# A nanobody on the surface of XerC

The surface we are covering has two parts: a proline-rich loop, and a nearby helix whose hydrophobic side chains lie among charged ones. It belongs to the tyrosine recombinase XerC from Mycobacteriales. Every structure and binding outcome you will see is a computer prediction, not a measurement.

Here is the target: MTGDRYPDQQMPFAEPLPPQWQRFADLREDLLLNYSYNTARAYWNDLDEWFRWAVERDKDVLRLTEKDKKQYVALLRRRKYSESTIRRRTVTLRLLYRIKKNGRKNG

And here is the starting nanobody: EVQLQASGGGLVQAGGSLRLSCAASRSISSFLAMGWYRQAPGKQRELVASITRGGRTYYPDSVKGRFAISRDNAENTVYLQMNSLKPEDTAVYYCNTLGRGLEQFWGQGTQVTVSS

Predicted starting complex, target first:
């Protein structure tokens, strides 16, 4: 069913989110501009999954606690995601938080 | 597919109030969020209110304190209460939803005109 998607417009800064989540969208863009297209696309998908999960539970994806992160990982294990996928998603969120901590603005 | 029907627009004098409604064809509890946007002629569409499934709200500074979003899950309807209206609030108002796939669905606009 890949024919339902435009193959060339998956760059993260092109994906619209409602404006109240603009800080997340900006930080995502800042992070992903450091990577090749294929890597950026994988990390973009990881961050969208974290975002969706956070919004569903009325949580701020930029302020998840360690308990929150463990809950998401437990969900992924119940849904039989591979350990390598779980590790990549965890790493990607950590990288986003590193960008957040560095306070990059007006880049 | 989701159909959204916005209503309640009209002409009102400055300082007045208006309540917009947006009825959804599906349960609104299935969306991650719902919102109201507006677009005045020659301007970009802007968000004026949003509410998440859990009830967390957001407003830009331009309408904070004057506009209030609410929802009624039993009626599948989202409301925008607009108070202390100003001529600058004149625009077409659109409701939208954010689905679980992060897709946005839009309703038809309803015109709000605030006369001085």

We number each chain sequentially, without an antibody numbering scheme. At the outset, the binder's framework and CDR3 meet the target's loop around Pro18 and Pro19, and CDR3 also reaches the helix at Asp48, Phe51 and Glu56. CDR1 rests on target Val55 and Glu56, while CDR2 touches Gln20, Trp21 and Asp58. All mutations are in the binder, and each candidate is built from the best design so far, the current lead.

## 1. Position 54

When we introduce glycine 54 to leucine, predicted binding improves. This CDR2 glycine only grazes target Asp58, whereas leucine lies against Glu56, Arg57 and Asp58, probably covering the nonpolar parts of their side chains. Binder Gln104 also gains a hydrogen bond to the target's Pro16 backbone. We keep Leu54.

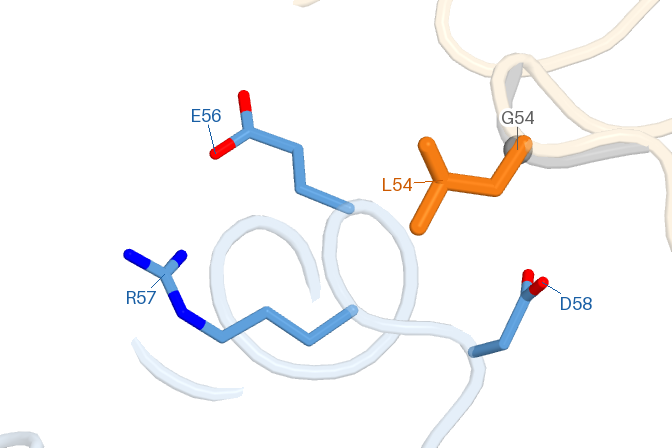
Glycine 54 to leucine beside target Glu56, Arg57 and Asp58, with the old binder laid onto the new pose (in close-ups, old side chains are gray, new ones orange and target residues blue). Here and below, any dashes link polar atoms that lie close in one sampled model; the text goes by what most predictions agree on, which may be fewer bonds.

## 2. Position 104

The glutamine 104 to valine variant is predicted to bind far less strongly. The CDR3 glutamine touches target Pro18 and makes that bond to Pro16, which valine's side chain cannot form. The loss may matter in this lead, but no reliable complex emerges to tell us.

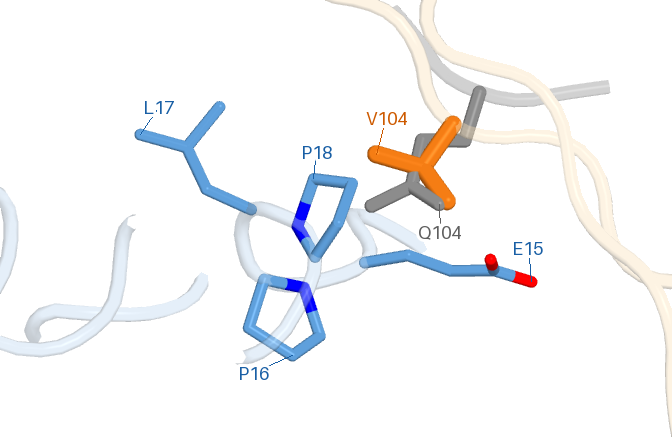
Glutamine 104 to valine near target Glu15 through Pro18.

## 3. Positions 54 and 100

After leucine 54 to phenylalanine and arginine 100 to threonine, the binder is expected to hold on much more loosely than the current lead. A rigid ring replaces the leucine, and CDR3 gives up its salt bridge to target Glu56. The placement becomes uncertain, and either mutation could be responsible.

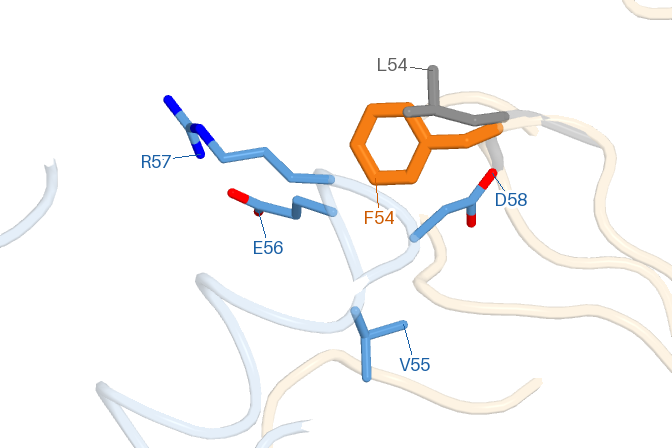
Leucine 54 to phenylalanine, laid onto the earlier pose by target Val55 through Asp58.

## 4. Positions 53 and 56

With arginine 53 to serine and arginine 56 to leucine, the binder is predicted to associate more readily. Both arginines bond to target backbone, at Glu56 and Asp58 respectively. Now serine hydrogen-bonds to Glu56, and leucine rests against the target's Arg57 and Asp58. Shedding positive charge near Arg57 may help, though neighboring hydrogen bonds rearrange too. We carry both forward.

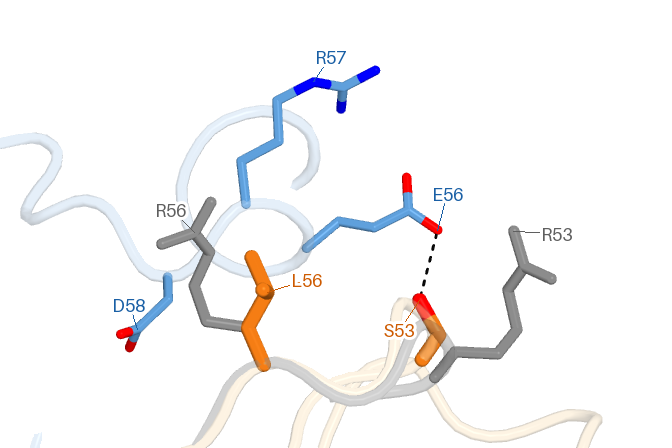
Arginine 53 to serine and arginine 56 to leucine by target Glu56 through Asp58, with the old binder laid onto the new pose.

## 5. Position 98

Our model suggests that leucine 98 to alanine severely hinders recognition. This CDR3 leucine touches target Pro18, Trp21 and Phe51, linking loop and helix. Alanine presumably leaves a hollow in that hydrophobic cluster, and no convincing complex forms.

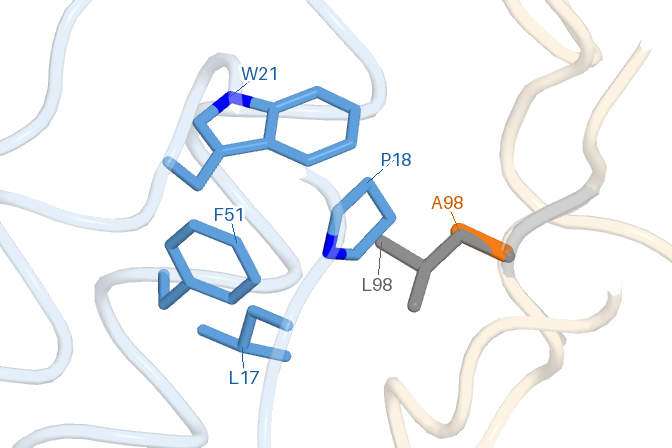
Leucine 98 to alanine, laid onto the earlier pose by target Leu17, Pro18, Trp21 and Phe51.

## 6. Positions 100 and 104

Relative to the current lead, arginine 100 to proline with glutamine 104 to alanine weakens the predicted association. Proline retains a backbone hydrogen bond to target Arg52 but loses the Glu56 salt bridge. The glutamine, by now lying on target Leu17 and Pro18, gives way to an alanine that reaches only Pro18. Either loss could be costly.

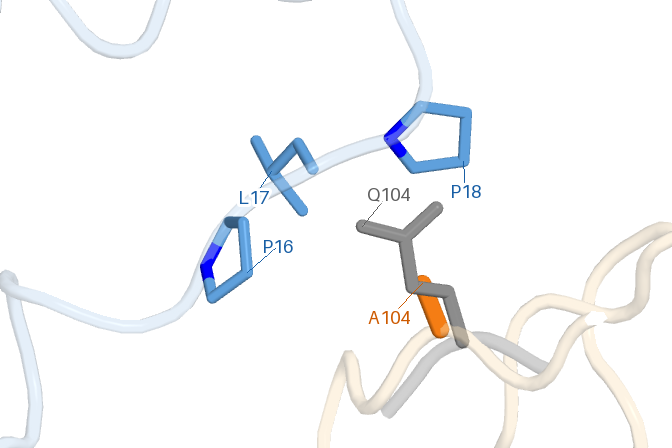
Glutamine 104 to alanine near target Pro16, Leu17 and Pro18.

## 7. Positions 100 and 104

When arginine 100 to lysine and glutamine 104 to arginine go in, computed binding declines sharply. Lysine preserves the charge facing target Glu56, while arginine brings a new charge to nonpolar Leu17 and Pro18. That looks like a mismatch, but with two mutations and no dependable structure, it remains a guess.

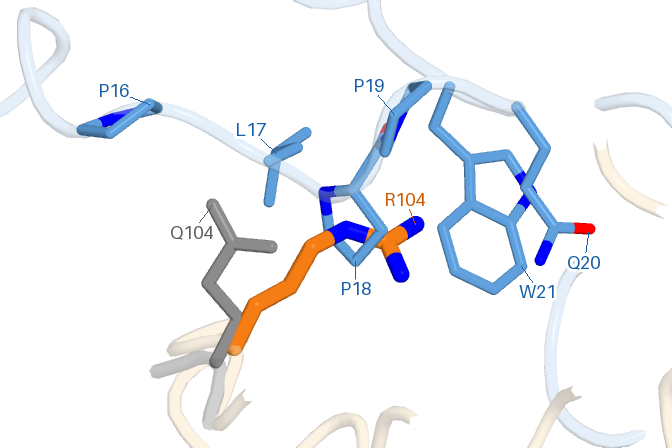
Glutamine 104 to arginine, laid onto the earlier pose by target Pro16 through Trp21.

## 8. Position 53

The serine 53 to valine variant is predicted to bind less strongly. Valine still touches target Glu56, but the serine's hydrogen bond is gone, as is the one from binder Thr52 to that residue's backbone. I infer that a small hydroxyl suits this spot.

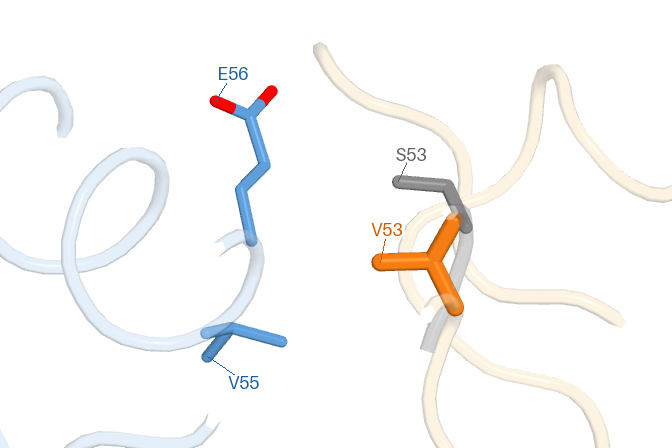
Serine 53 to valine beside target Val55 and Glu56.

## 9. Positions 53 and 56

After serine 53 to lysine and leucine 56 to tyrosine, the modelled grip is much looser than the current lead's. You might expect lysine to pair with target Glu56, yet no trustworthy arrangement appears. Two larger side chains may crowd the surface from Glu56 to Asp58.

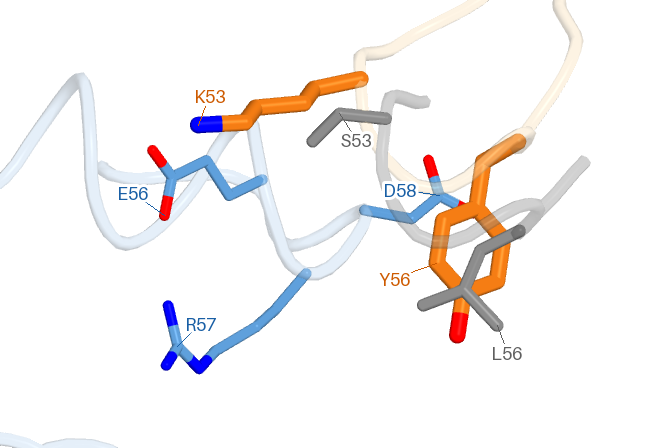
Serine 53 to lysine and leucine 56 to tyrosine near target Glu56 through Asp58.

## 10. Positions 53 and 102

With serine 53 to proline and leucine 102 to phenylalanine, we predict far less ready association. Proline removes the hydroxyl that bonds to target Glu56, and phenylalanine adds bulk where leucine sits on the helix's Asp48, Phe51 and Arg52. The model cannot settle on a complex, and we cannot separate the two effects.

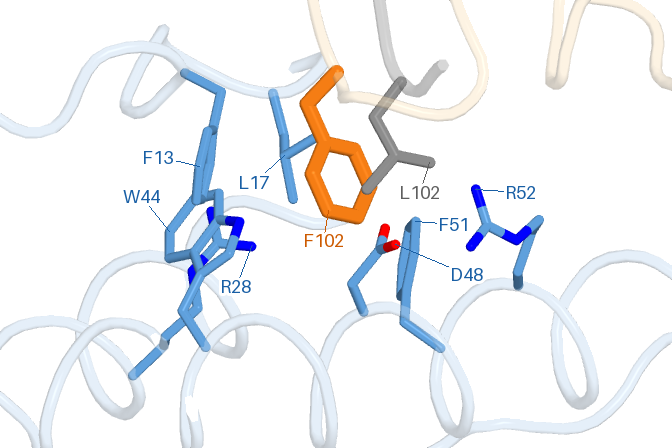
Leucine 102 to phenylalanine among target residues including Asp48, Phe51 and Arg52.

## 11. Positions 100 and 104

Our model suggests that arginine 100 to tyrosine with glutamine 104 to valine enhances recognition. Tyrosine trades the salt bridge with target Glu56 for a hydrogen bond and keeps the backbone bond to Arg52. Valine covers target Leu17 and Pro18, a natural hydrophobic match, and binder Tyr37 and Trp106 join it on Pro18.

Notice that this same valine fares badly in candidate 2. Its value seems to depend on its companions, whether Tyr100 or the altered CDR2. Both mutations enter the lead.

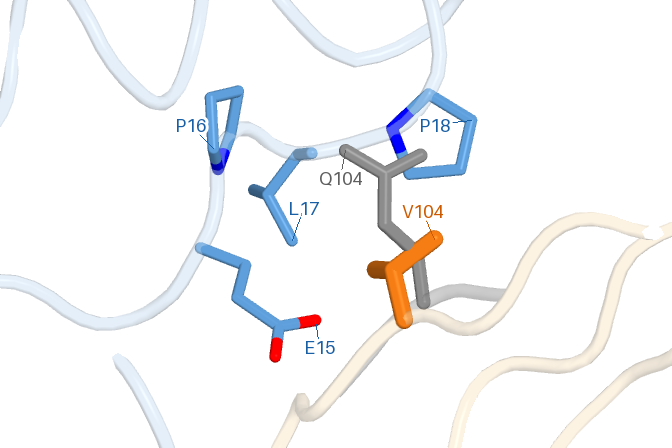
Glutamine 104 to valine alongside target Glu15 through Pro18.

## 12. Positions 57 and 58

Relative to the current lead, threonine 57 to isoleucine with tyrosine 58 to arginine strengthens the predicted association. Both old CDR2 residues merely brush target Asp58, as does the isoleucine. Arginine, however, lies against that aspartate, forms a salt bridge and bonds to its backbone. It is the likelier contributor, though untested alone. We keep both.

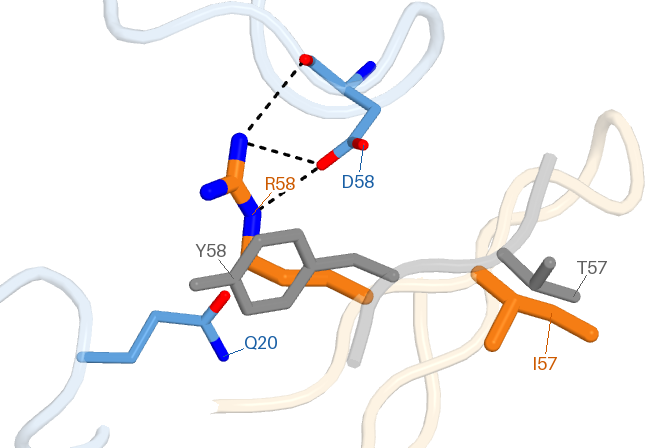
Threonine 57 to isoleucine and tyrosine 58 to arginine near target Gln20 and Asp58.

## 13. Positions 52 and 54

When we introduce threonine 52 to histidine and leucine 54 to arginine, predicted binding falls steeply. Histidine finds target Trp21, Val55 and Asp58, but the hydrogen bonds from binder positions 52 and 53 to Glu56 disappear. The new arginine also sits close to target Arg57. Lost bonds and charge repulsion may outweigh the added contacts.

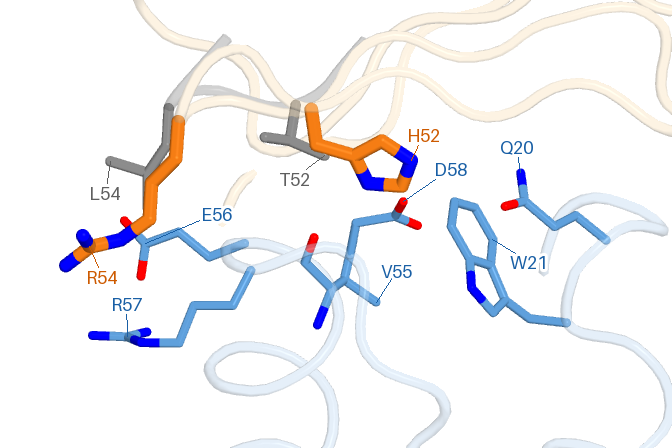
Threonine 52 to histidine and leucine 54 to arginine by target Gln20, Trp21 and Val55 through Asp58.

## 14. Position 50

The serine 50 to glycine variant is expected to bind about as strongly as the current lead. This CDR2 serine by now only skims target Gln20, and glycine makes no lasting contact, so there seems little to lose. Serine stays.

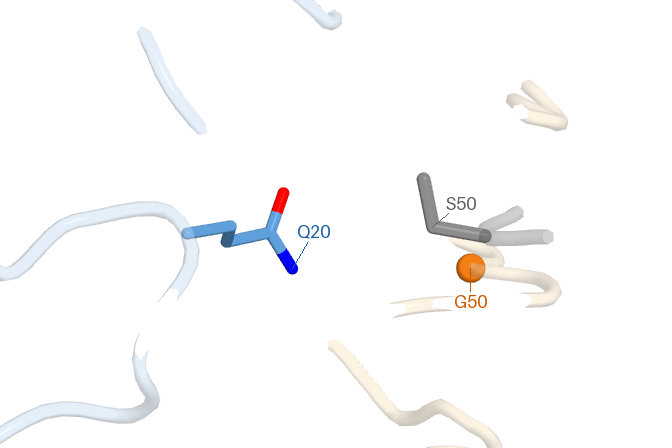
Serine 50 to glycine near target Gln20.

## 15. Positions 52 and 53

After threonine 52 to arginine and serine 53 to asparagine, the binder is expected to hold on far more loosely. Both original residues hydrogen-bond to target Glu56. Their replacements are polar too, but may be too long for that geometry; no credible structure is available to check.

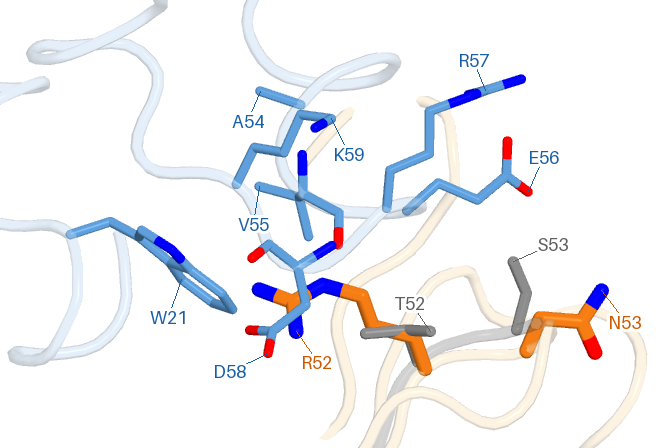
Threonine 52 to arginine and serine 53 to asparagine, laid onto the earlier pose by target Trp21 and Ala54 through Lys59.

## 16. Positions 52 and 54

With threonine 52 to tyrosine and leucine 54 to tyrosine, the binder is computed to associate much less readily. Two rings replace side chains that nestle against target Glu56. Crowding is plausible, although the docking is too uncertain to show it.

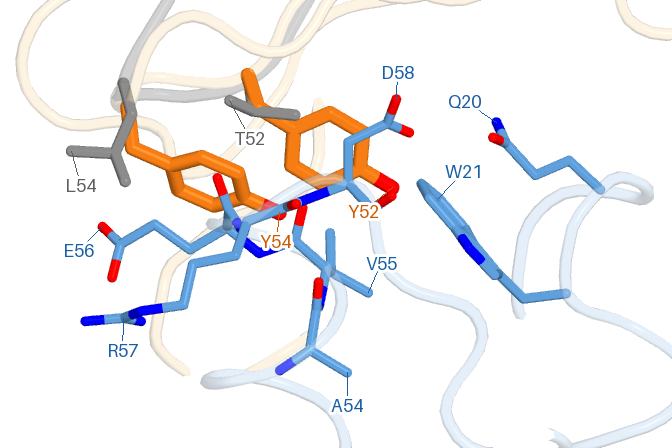
Tyrosines replacing threonine 52 and leucine 54, laid onto the earlier pose by target Gln20, Trp21 and Ala54 through Asp58.

## 17. Position 103

Our model suggests that glutamate 103 to tyrosine greatly hinders recognition. This CDR3 glutamate hardly meets target Glu15, and tyrosine finds no steady partner. Yet the binder shifts: its Leu102 reaches target Phe24 and Ala25, while its framework loses contacts with Pro19 and Gln20. The contacts at position 103 do not explain why.

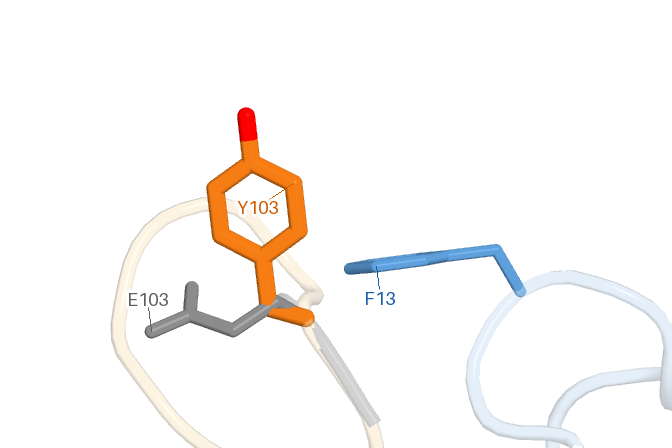
Glutamate 103 to tyrosine near target Phe13, with the old binder laid onto the new pose.

## 18. Positions 32 and 104

Relative to the current lead, leucine 32 to tyrosine with valine 104 to tyrosine markedly weakens the predicted association. The CDR1 leucine lies on target Arg52, Val55 and Glu56, and the valine on Leu17 and Pro18. Either site may lack room for a ring, and no well-defined complex results.

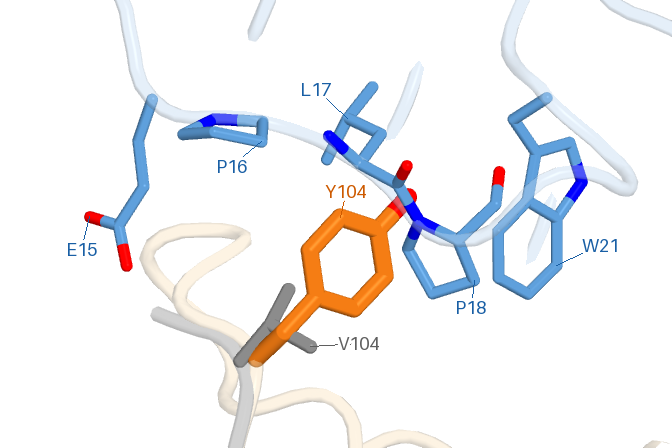
Valine 104 to tyrosine, laid onto the earlier pose by target Glu15 through Pro18 and Trp21.

## What this surface asks of a binder

Our best design is candidate 12, with a confidently modelled interface and far better predicted binding than the start. It carries Ser53, Leu54, Leu56, Ile57, Arg58, Tyr100 and Val104.

Here is its sequence: EVQLQASGGGLVQAGGSLRLSCAASRSISSFLAMGWYRQAPGKQRELVASITSLGLIRYPDSVKGRFAISRDNAENTVYLQMNSLKPEDTAVYYCNTLGYGLEVFWGQGTQVTVSS

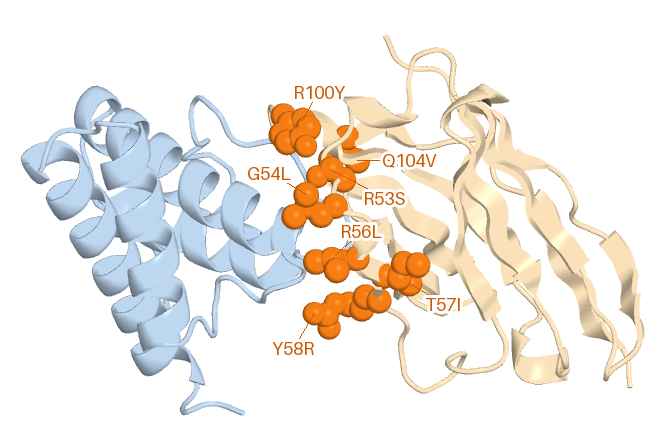
The final complex, with the target pale blue, the binder pale orange and side chains that differ from the start as orange spheres.

The predictions favor hydrophobic cover for the target's loop and helix. Binder Leu98 spans Trp21 and Phe51, and shrinking it is costly. Binder Leu32 and Leu102 lie along the helix, while Tyr37, Trp106 and, in this context, Val104 cover the loop's prolines.

Around target Glu56, they favor hydrogen bonding from compact Thr52 and Ser53 and from Tyr100. Binder leucines 54 and 56 supply neutral packing near the helix's end, and Arg58 offers a positive partner for target Asp58. Binder position 50 tolerates losing its side chain.

They disfavor a positive charge at binder position 54, beside target Arg57, and extra bulk at 32, 52 to 54, 102 or 104, although those warnings rest on paired mutations. They also disfavor tyrosine in place of Glu103, a reminder that a residue making almost no contact can still influence how the binder sits.